Nanobody edits against a CENP-V/GFA domain-containing protein

Target, a CENP-V/GFA domain-containing protein from Pseudomonadota: MPVKWVAHCHCTRCRRAHGAAFVTWVGMEEARVGIEDPEGALRWHVAVGGGQRGFCSHCGSPMLFKGERWPGELHIARALFTDALEQLPQAHAYYDTHVDWFEVGDALPKKPAPEA

Starting nanobody, numbered sequentially rather than by an antibody scheme: QVQLQESGGGLVQAGGSLRLSCTTSGFISGIYKISWFRQAPGEEREFVGAISISGGSPDYADSVKGRFTISRDNAKNTFYLQMNSLKTEDTAVYYCAAHNELRIHEGILLRIVYWGQGTQVTVSS

This is the structural model for those sequences.
Amino acid sequence: MPVKWVAHCHCTRCRRAHGAAFVTWVGMEEARVGIEDPEGALRWHVAVGGGQRGFCSHCGSPMLFKGERWPGELHIARALFTDALEQLPQAHAYYDTHVDWFEVGDALPKKPAPEA
Amino acid sequence: QVQLQESGGGLVQAGGSLRLSCTTSGFISGIYKISWFRQAPGEEREFVGAISISGGSPDYADSVKGRFTISRDNAKNTFYLQMNSLKTEDTAVYYCAAHNELRIHEGILLRIVYWGQGTQVTVSS
């Protein structure tokens, strides 16, 4: 299965890019996933620092991410899936930068940014 | 996750027949097509044929039309490749593949292919 992980990201870059308290990402192995875009909706923006963010050119919705820290991965915003996906979120990543006005109510592990 | 297992490979004389099976297991929601590929030593994988989950006639590569038939067993999640009138050029590792799609925003589709491990078919002269 090309889905490698599902996690809630609380990092400041994701919060800014989506205007949200956190973003739930589906991390997929890029080599095993083809993208079809018959309506020509997908556009890419190269962020400061080299990350690439795909967004919908029709409505502005941020959709996709890839970056050098995750070679070979395509990250897809979980909220955009209209079909069922078996995999459930496994953790809260980058929780050290979570917002102070919203509390998560699940029991998933809360992990800080990786040391590196 | 979808898992695939091929079986039924072996040694057969030219002109003979062999039936391959592809058993699917795991989370199968969103699978729309099962296909067969083959790979001879030193060559790239070659399309053999495909069958849609929703029905319709199977599609075949020109090199196998009239000799190979794809079918399925609805009750067992098993797909078959019936190979008749085998030739030495049919010698290869045969793979089944399951094709999944996941819809996201604005009609964008993620196309995902799951591969089996392969089964060897050897046709002797």

Nothing here was measured; every structure and every effect on binding is a prediction.

1. The first round combined F27Y in CDR1 with L109F in CDR3, and the design was about as likely to bind as the start, by the model. Tyr27 lay against target Glu86 as phenylalanine had. Phe109 kept the backbone hydrogen bond to target Glu36 and added packing there. Elsewhere, binder Ile108 gained packing while binder Arg103 lost backbone hydrogen bonds, perhaps an even trade. Neither edit was kept.

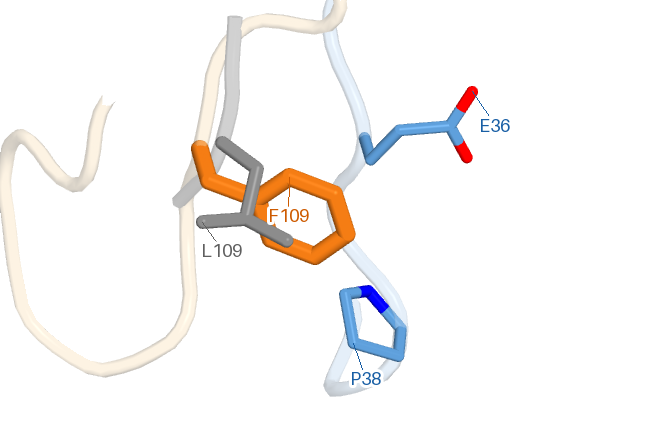
L109F beside target Glu36 and Pro38, with the old side chain gray, the new one orange and target residues blue. Throughout, dashed lines are the polar contacts of just the one model drawn; the description keeps to bonds found in a majority of the models.

2. L102D and R103Y, both in CDR3, made predicted binding less likely and were dropped. Leu102 had rested on target Phe81, while Arg103 had hydrogen-bonded to target Thr82 and formed a salt bridge with target Asp83. The variant could not be placed reliably, but a carboxylate is probably a poor substitute for leucine against an aromatic ring.

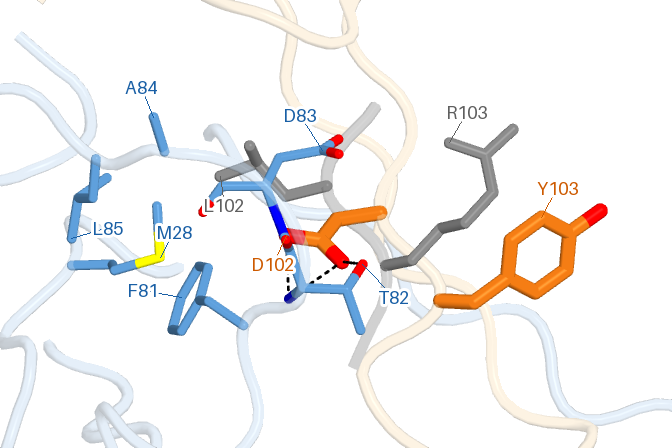
L102D and R103Y near target Phe81, Thr82 and Asp83.

3. With R103T and L110W in CDR3, the model rated binding less likely, so the start remained the best design so far. Leu110 had nestled among target Met28, Val33, Ile76 and Phe81. Tryptophan may be too bulky for that hydrophobic patch, and threonine cannot form Arg103's salt bridge. The new pose was too uncertain to support either explanation.

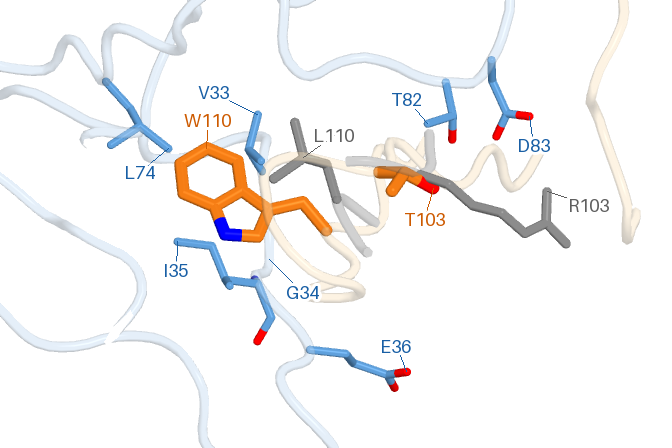
L110W and R103T laid onto the earlier pose, near target Val33, Ile35, Thr82 and Asp83.

4. F27Y with L110H was far less likely to bind, by the model, and was discarded. No dependable pose emerged. Since Tyr27 had been tolerated in round 1, suspicion fell on His110, whose polar ring would be a poor match for the oily target side chains that had surrounded leucine.

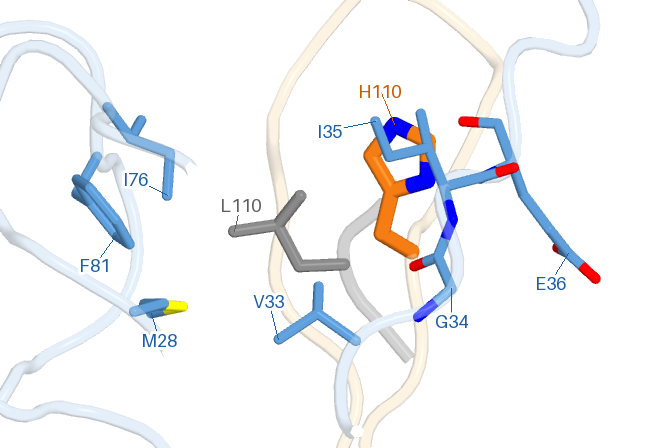
L110H laid onto the earlier pose, among target Met28, Val33, Ile76 and Phe81.

5. The CDR3 pair L102W and R111Y lowered the predicted chance of binding and was not kept. Arg111 had made a backbone hydrogen bond with target Gly34 and a salt bridge with target Glu36. Tyrosine removed that charge, while tryptophan added bulk beside target Phe81. Without a trustworthy pose, the cause remained open.

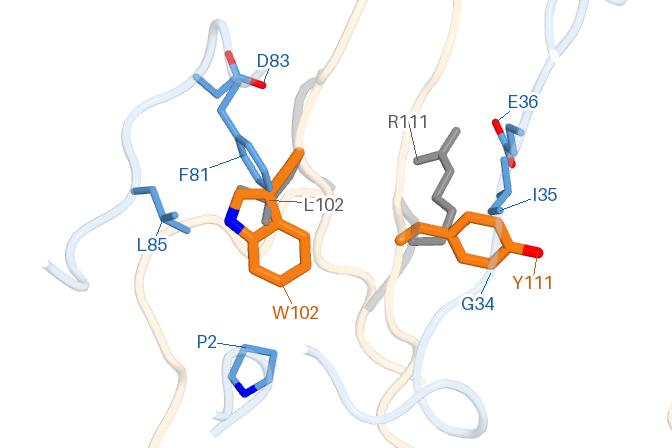
R111Y and L102W with target Gly34, Glu36 and Phe81.

6. F27R was paired with L110H, and modelled binding became far less likely. The variant had no reliable placement and was set aside. His110 had now fared badly alongside two very different residues at position 27, strengthening the inference that the target's hydrophobic patch disfavored it.

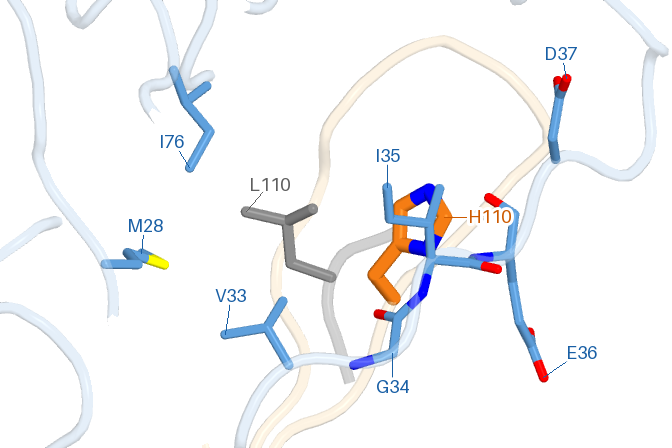
L110H superimposed on the earlier pose, near target Met28, Val33, Ile35 and Ile76.

7. E101Y and Y114S, toward opposite ends of CDR3, left the predicted likelihood of binding about unchanged. Glu101 had only grazed target Asp83, whereas Tyr101 packed against target Glu36 and hydrogen-bonded to it. The small Ser114 gave up tyrosine's packing on target Pro2. Gain and loss may have cancelled, and neither edit was carried forward.

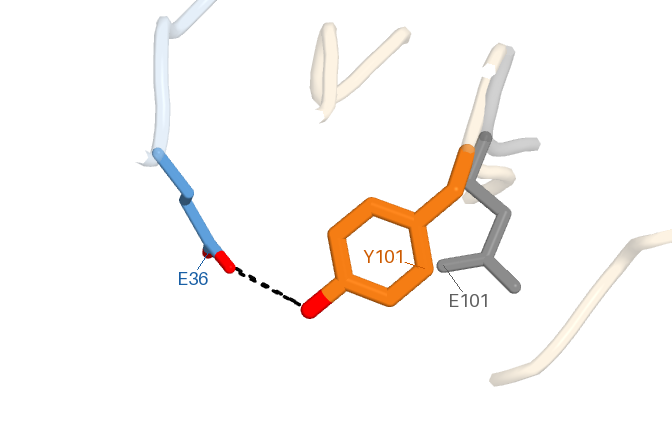
E101Y beside target Glu36.

8. Shortening two CDR3 side chains with L102V and I108V made binding neither more nor less likely, by the model. Val102 still reached target Phe81, but Val108 lost isoleucine's packing against target Asp37 and Met63, and binder Arg103 shed some contacts. These interactions appeared dispensable in this setting. The start remained the best design so far.

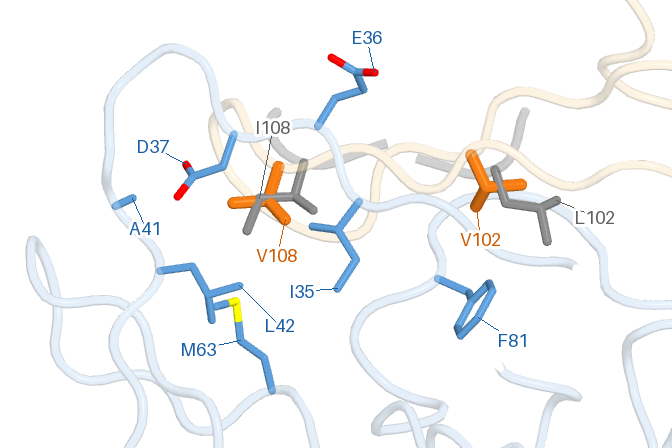
I108V and L102V near target Asp37, Met63 and Phe81.

9. I104K and R111K in CDR3 gave a design more likely to bind, by the model, and it became the best design so far. Lys111 preserved arginine's backbone bond to target Gly34 and salt bridge to target Glu36. Ile104 had packed against target Ile76, Leu80 and Phe81, yet Lys104 found no lasting partner, which hardly explains a gain. The benefit may have come from rearrangement: binder Lys33 gained a salt bridge to target Glu36, and binder Leu110 now lay against target Ile35 and Leu64.

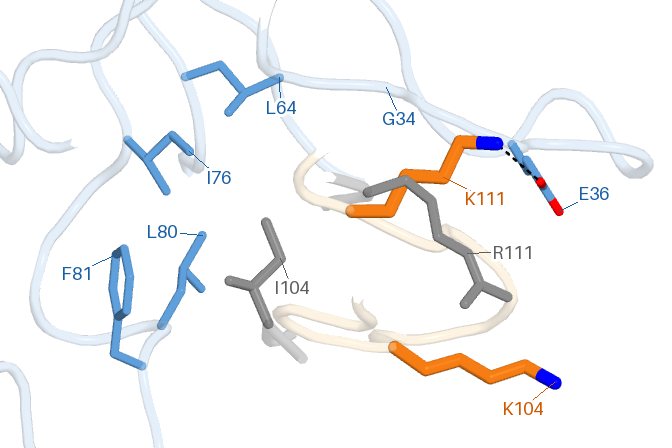
R111K and I104K with target Gly34, Glu36, Ile76, Leu80 and Phe81.

10. Together, L102F, E106Y and L110R in CDR3 made predicted binding far less likely and were rejected. Leu102 had touched target Met1 and Phe81, and Glu106 target Cys56 and His58. The new pose was uncertain. Arginine would bring a charge to the hydrophobic site of Leu110, a plausible penalty given the histidine results, though the other edits could have contributed.

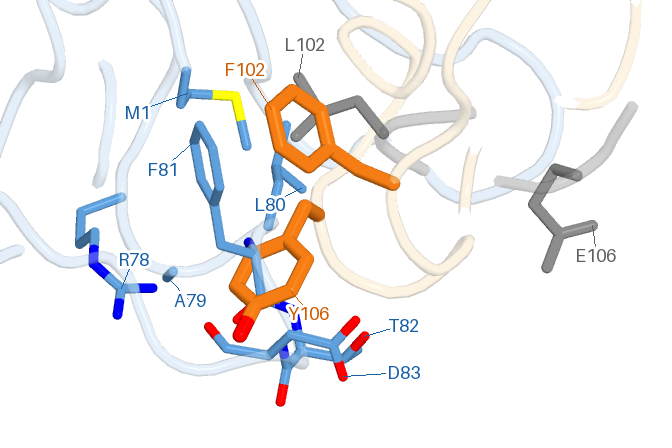
E106Y and L102F laid onto the earlier pose, near target Met1, Leu80 and Phe81.

11. After R103W and I112G in CDR3, the model judged binding less likely, and the round 9 design stood. Trp103 exchanged a hydrogen bond to the backbone of target Leu80 for packing against target Met63 and Leu80. Glycine surrendered Ile112's contacts with target Pro2 and Met28, and binder Lys33 lost its salt bridge. Those losses, along with glycine's flexibility, may have outweighed the new packing.

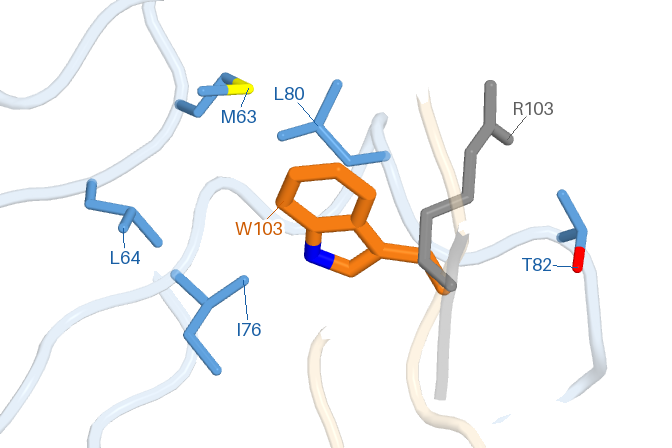
R103W near target Met63, Leu64, Ile76 and Leu80.

12. R103V, L110I and K111F raised the predicted chance of binding, and all three were carried forward. Val103 settled against target Leu80 and Phe81, a good chemical match, while Ile110 retained contact with target Leu64. Phe111 lost the salt bridge but kept the backbone bond to target Gly34 and lay along target Gly34, Ile35 and Glu36. Binder Glu101 also gained a hydrogen bond to target Thr82. No single edit could be credited, but positive charge was evidently not required at 103 or 111.

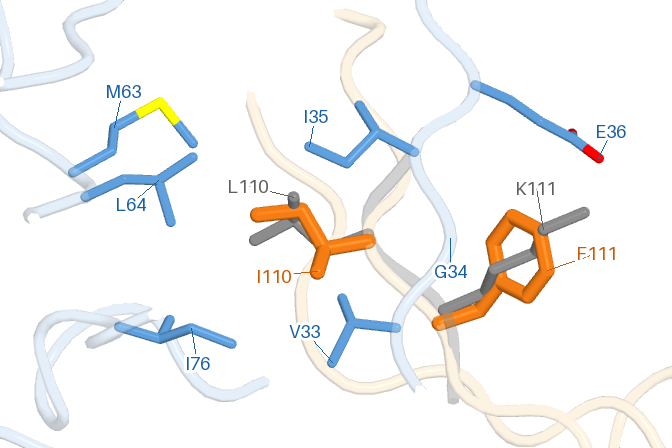
K111F and L110I with target Gly34, Ile35, Glu36 and Leu64.

13. A variant carrying L102N and H105Y in CDR3 was far less likely to bind, by the model, and was discarded. Asn102 still contacted target Phe81 and Thr82 but no longer Met1. His105 had fitted against target Cys56, Cys59 and Met63; the larger tyrosine left Cys56 and hydrogen-bonded to target Ser61. Binder Glu101 lost its hold on target Thr82. Poorer fit at 105 or polarity at 102 may have mattered, although the contacts did not fully explain so large a drop.

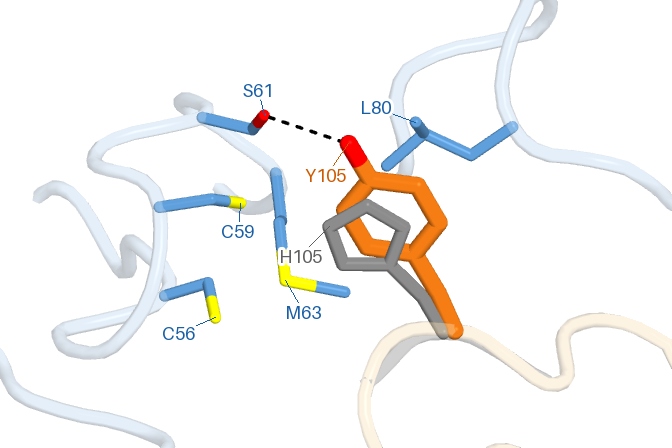
H105Y among target Cys56, Cys59, Ser61 and Met63.

14. G107D and F111M in CDR3 reduced the modelled likelihood of binding, so neither was kept. Gly107 had sat lightly beside target Glu36, Asp37 and Pro38. Aspartate there put a negative charge close to target Glu39, probably causing repulsion. Met111 kept the backbone bond to target Gly34 but lost the ring's packing against target Ile35.

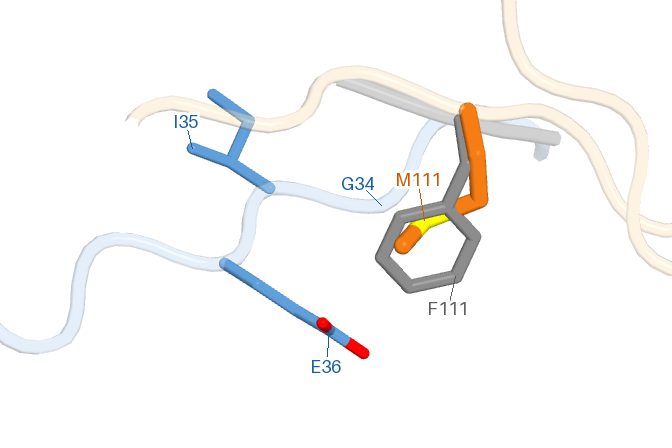
F111M alongside target Gly34, Ile35 and Glu36.

15. With N100E and L109R in CDR3, binding was more likely, by the model, and this became the best design so far. Asn100 had brushed target Met1, and Glu100 had no consistent partner. Arg109 kept the backbone bond to target Glu36 but lost leucine's packing there. These contacts did not explain the gain, which may have been indirect: binder Tyr32 gained a hydrogen bond to target Glu36, while binder Ile110 and Ile112 reached target Ile76 and Met28, respectively.

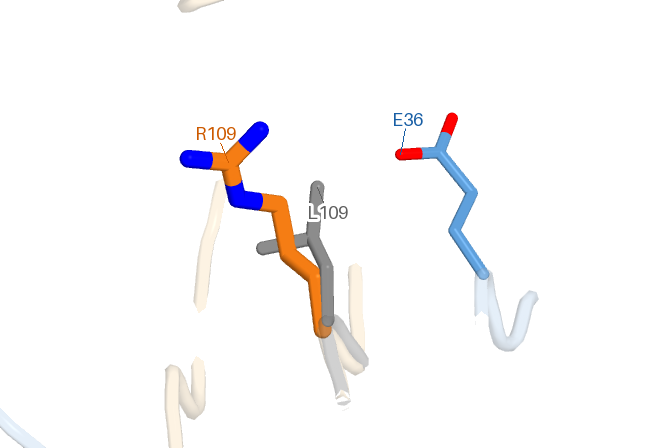
L109R beside target Glu36.

16. H99N and V113P in CDR3 made predicted binding more likely, and both were kept. Asn99, like histidine, only skimmed target Glu36. Proline, which has no backbone NH, lost valine's backbone hydrogen bond with target Arg32, while binder Glu101 regained its bond to target Thr82. Proline may have stiffened the loop in a useful shape, but the direct contacts offered no explanation and the edits were not tested apart.

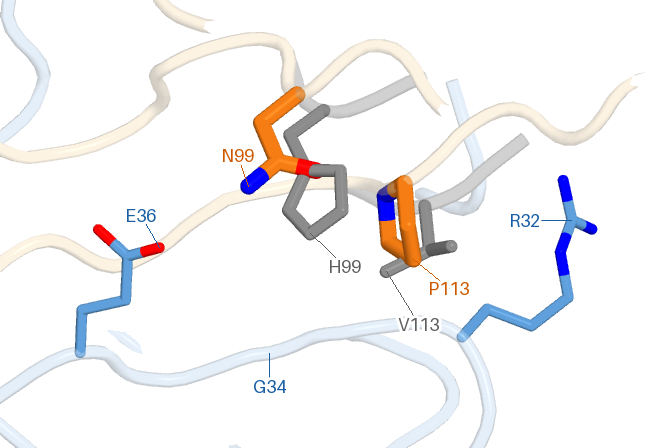
V113P and H99N near target Arg32, Gly34 and Glu36.

The round 16 design was the overall best, far more likely to bind than the start, by the model, and its interface was confidently predicted. It carried H99N, N100E, R103V, I104K, L109R, L110I, R111F (by way of lysine) and V113P.

Final nanobody: QVQLQESGGGLVQAGGSLRLSCTTSGFISGIYKISWFRQAPGEEREFVGAISISGGSPDYADSVKGRFTISRDNAKNTFYLQMNSLKTEDTAVYYCAANEELVKHEGIRIFIPYWGQGTQVTVSS

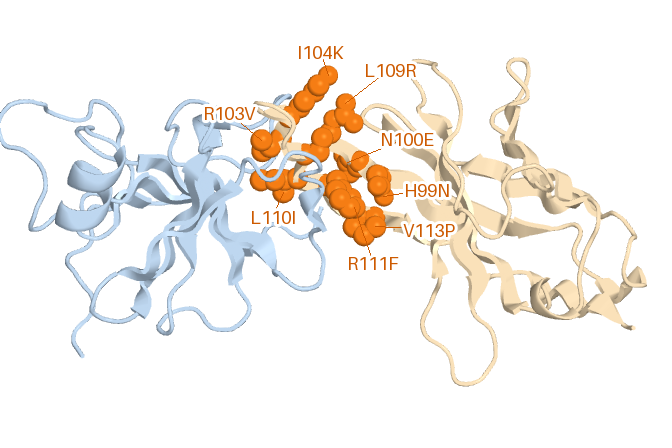
The final complex, with the target pale blue, the binder pale orange and side chains that differ from the start as orange spheres.

The predictions favored an interface carried by CDR3. Binder positions 109 and 111 paired their backbones with target Glu36 and Gly34; 109 accepted varied side chains, while phenylalanine suited 111. Aliphatic binder residues covered hydrophobic target surfaces: Leu102 on Phe81, Val103 on Leu80 and Phe81, Ile108 on Ala41, Leu42 and Met63, Ile110 on Leu64 and Ile76, and Ile112 on Pro2 and Met28. Binder His105 fitted beside target Cys56 and Cys59. Polar support came from binder Tyr32 and Lys33 at target Glu36, and binder Glu101 at target Thr82.

Because edits always came in groups, the warnings are inferences. The predictions argued most consistently against polar, charged or very bulky residues at binder position 110. More tentatively, they disfavored polar or large aromatic residues at 102, tyrosine at 105, an acid at 107 and glycine at 112.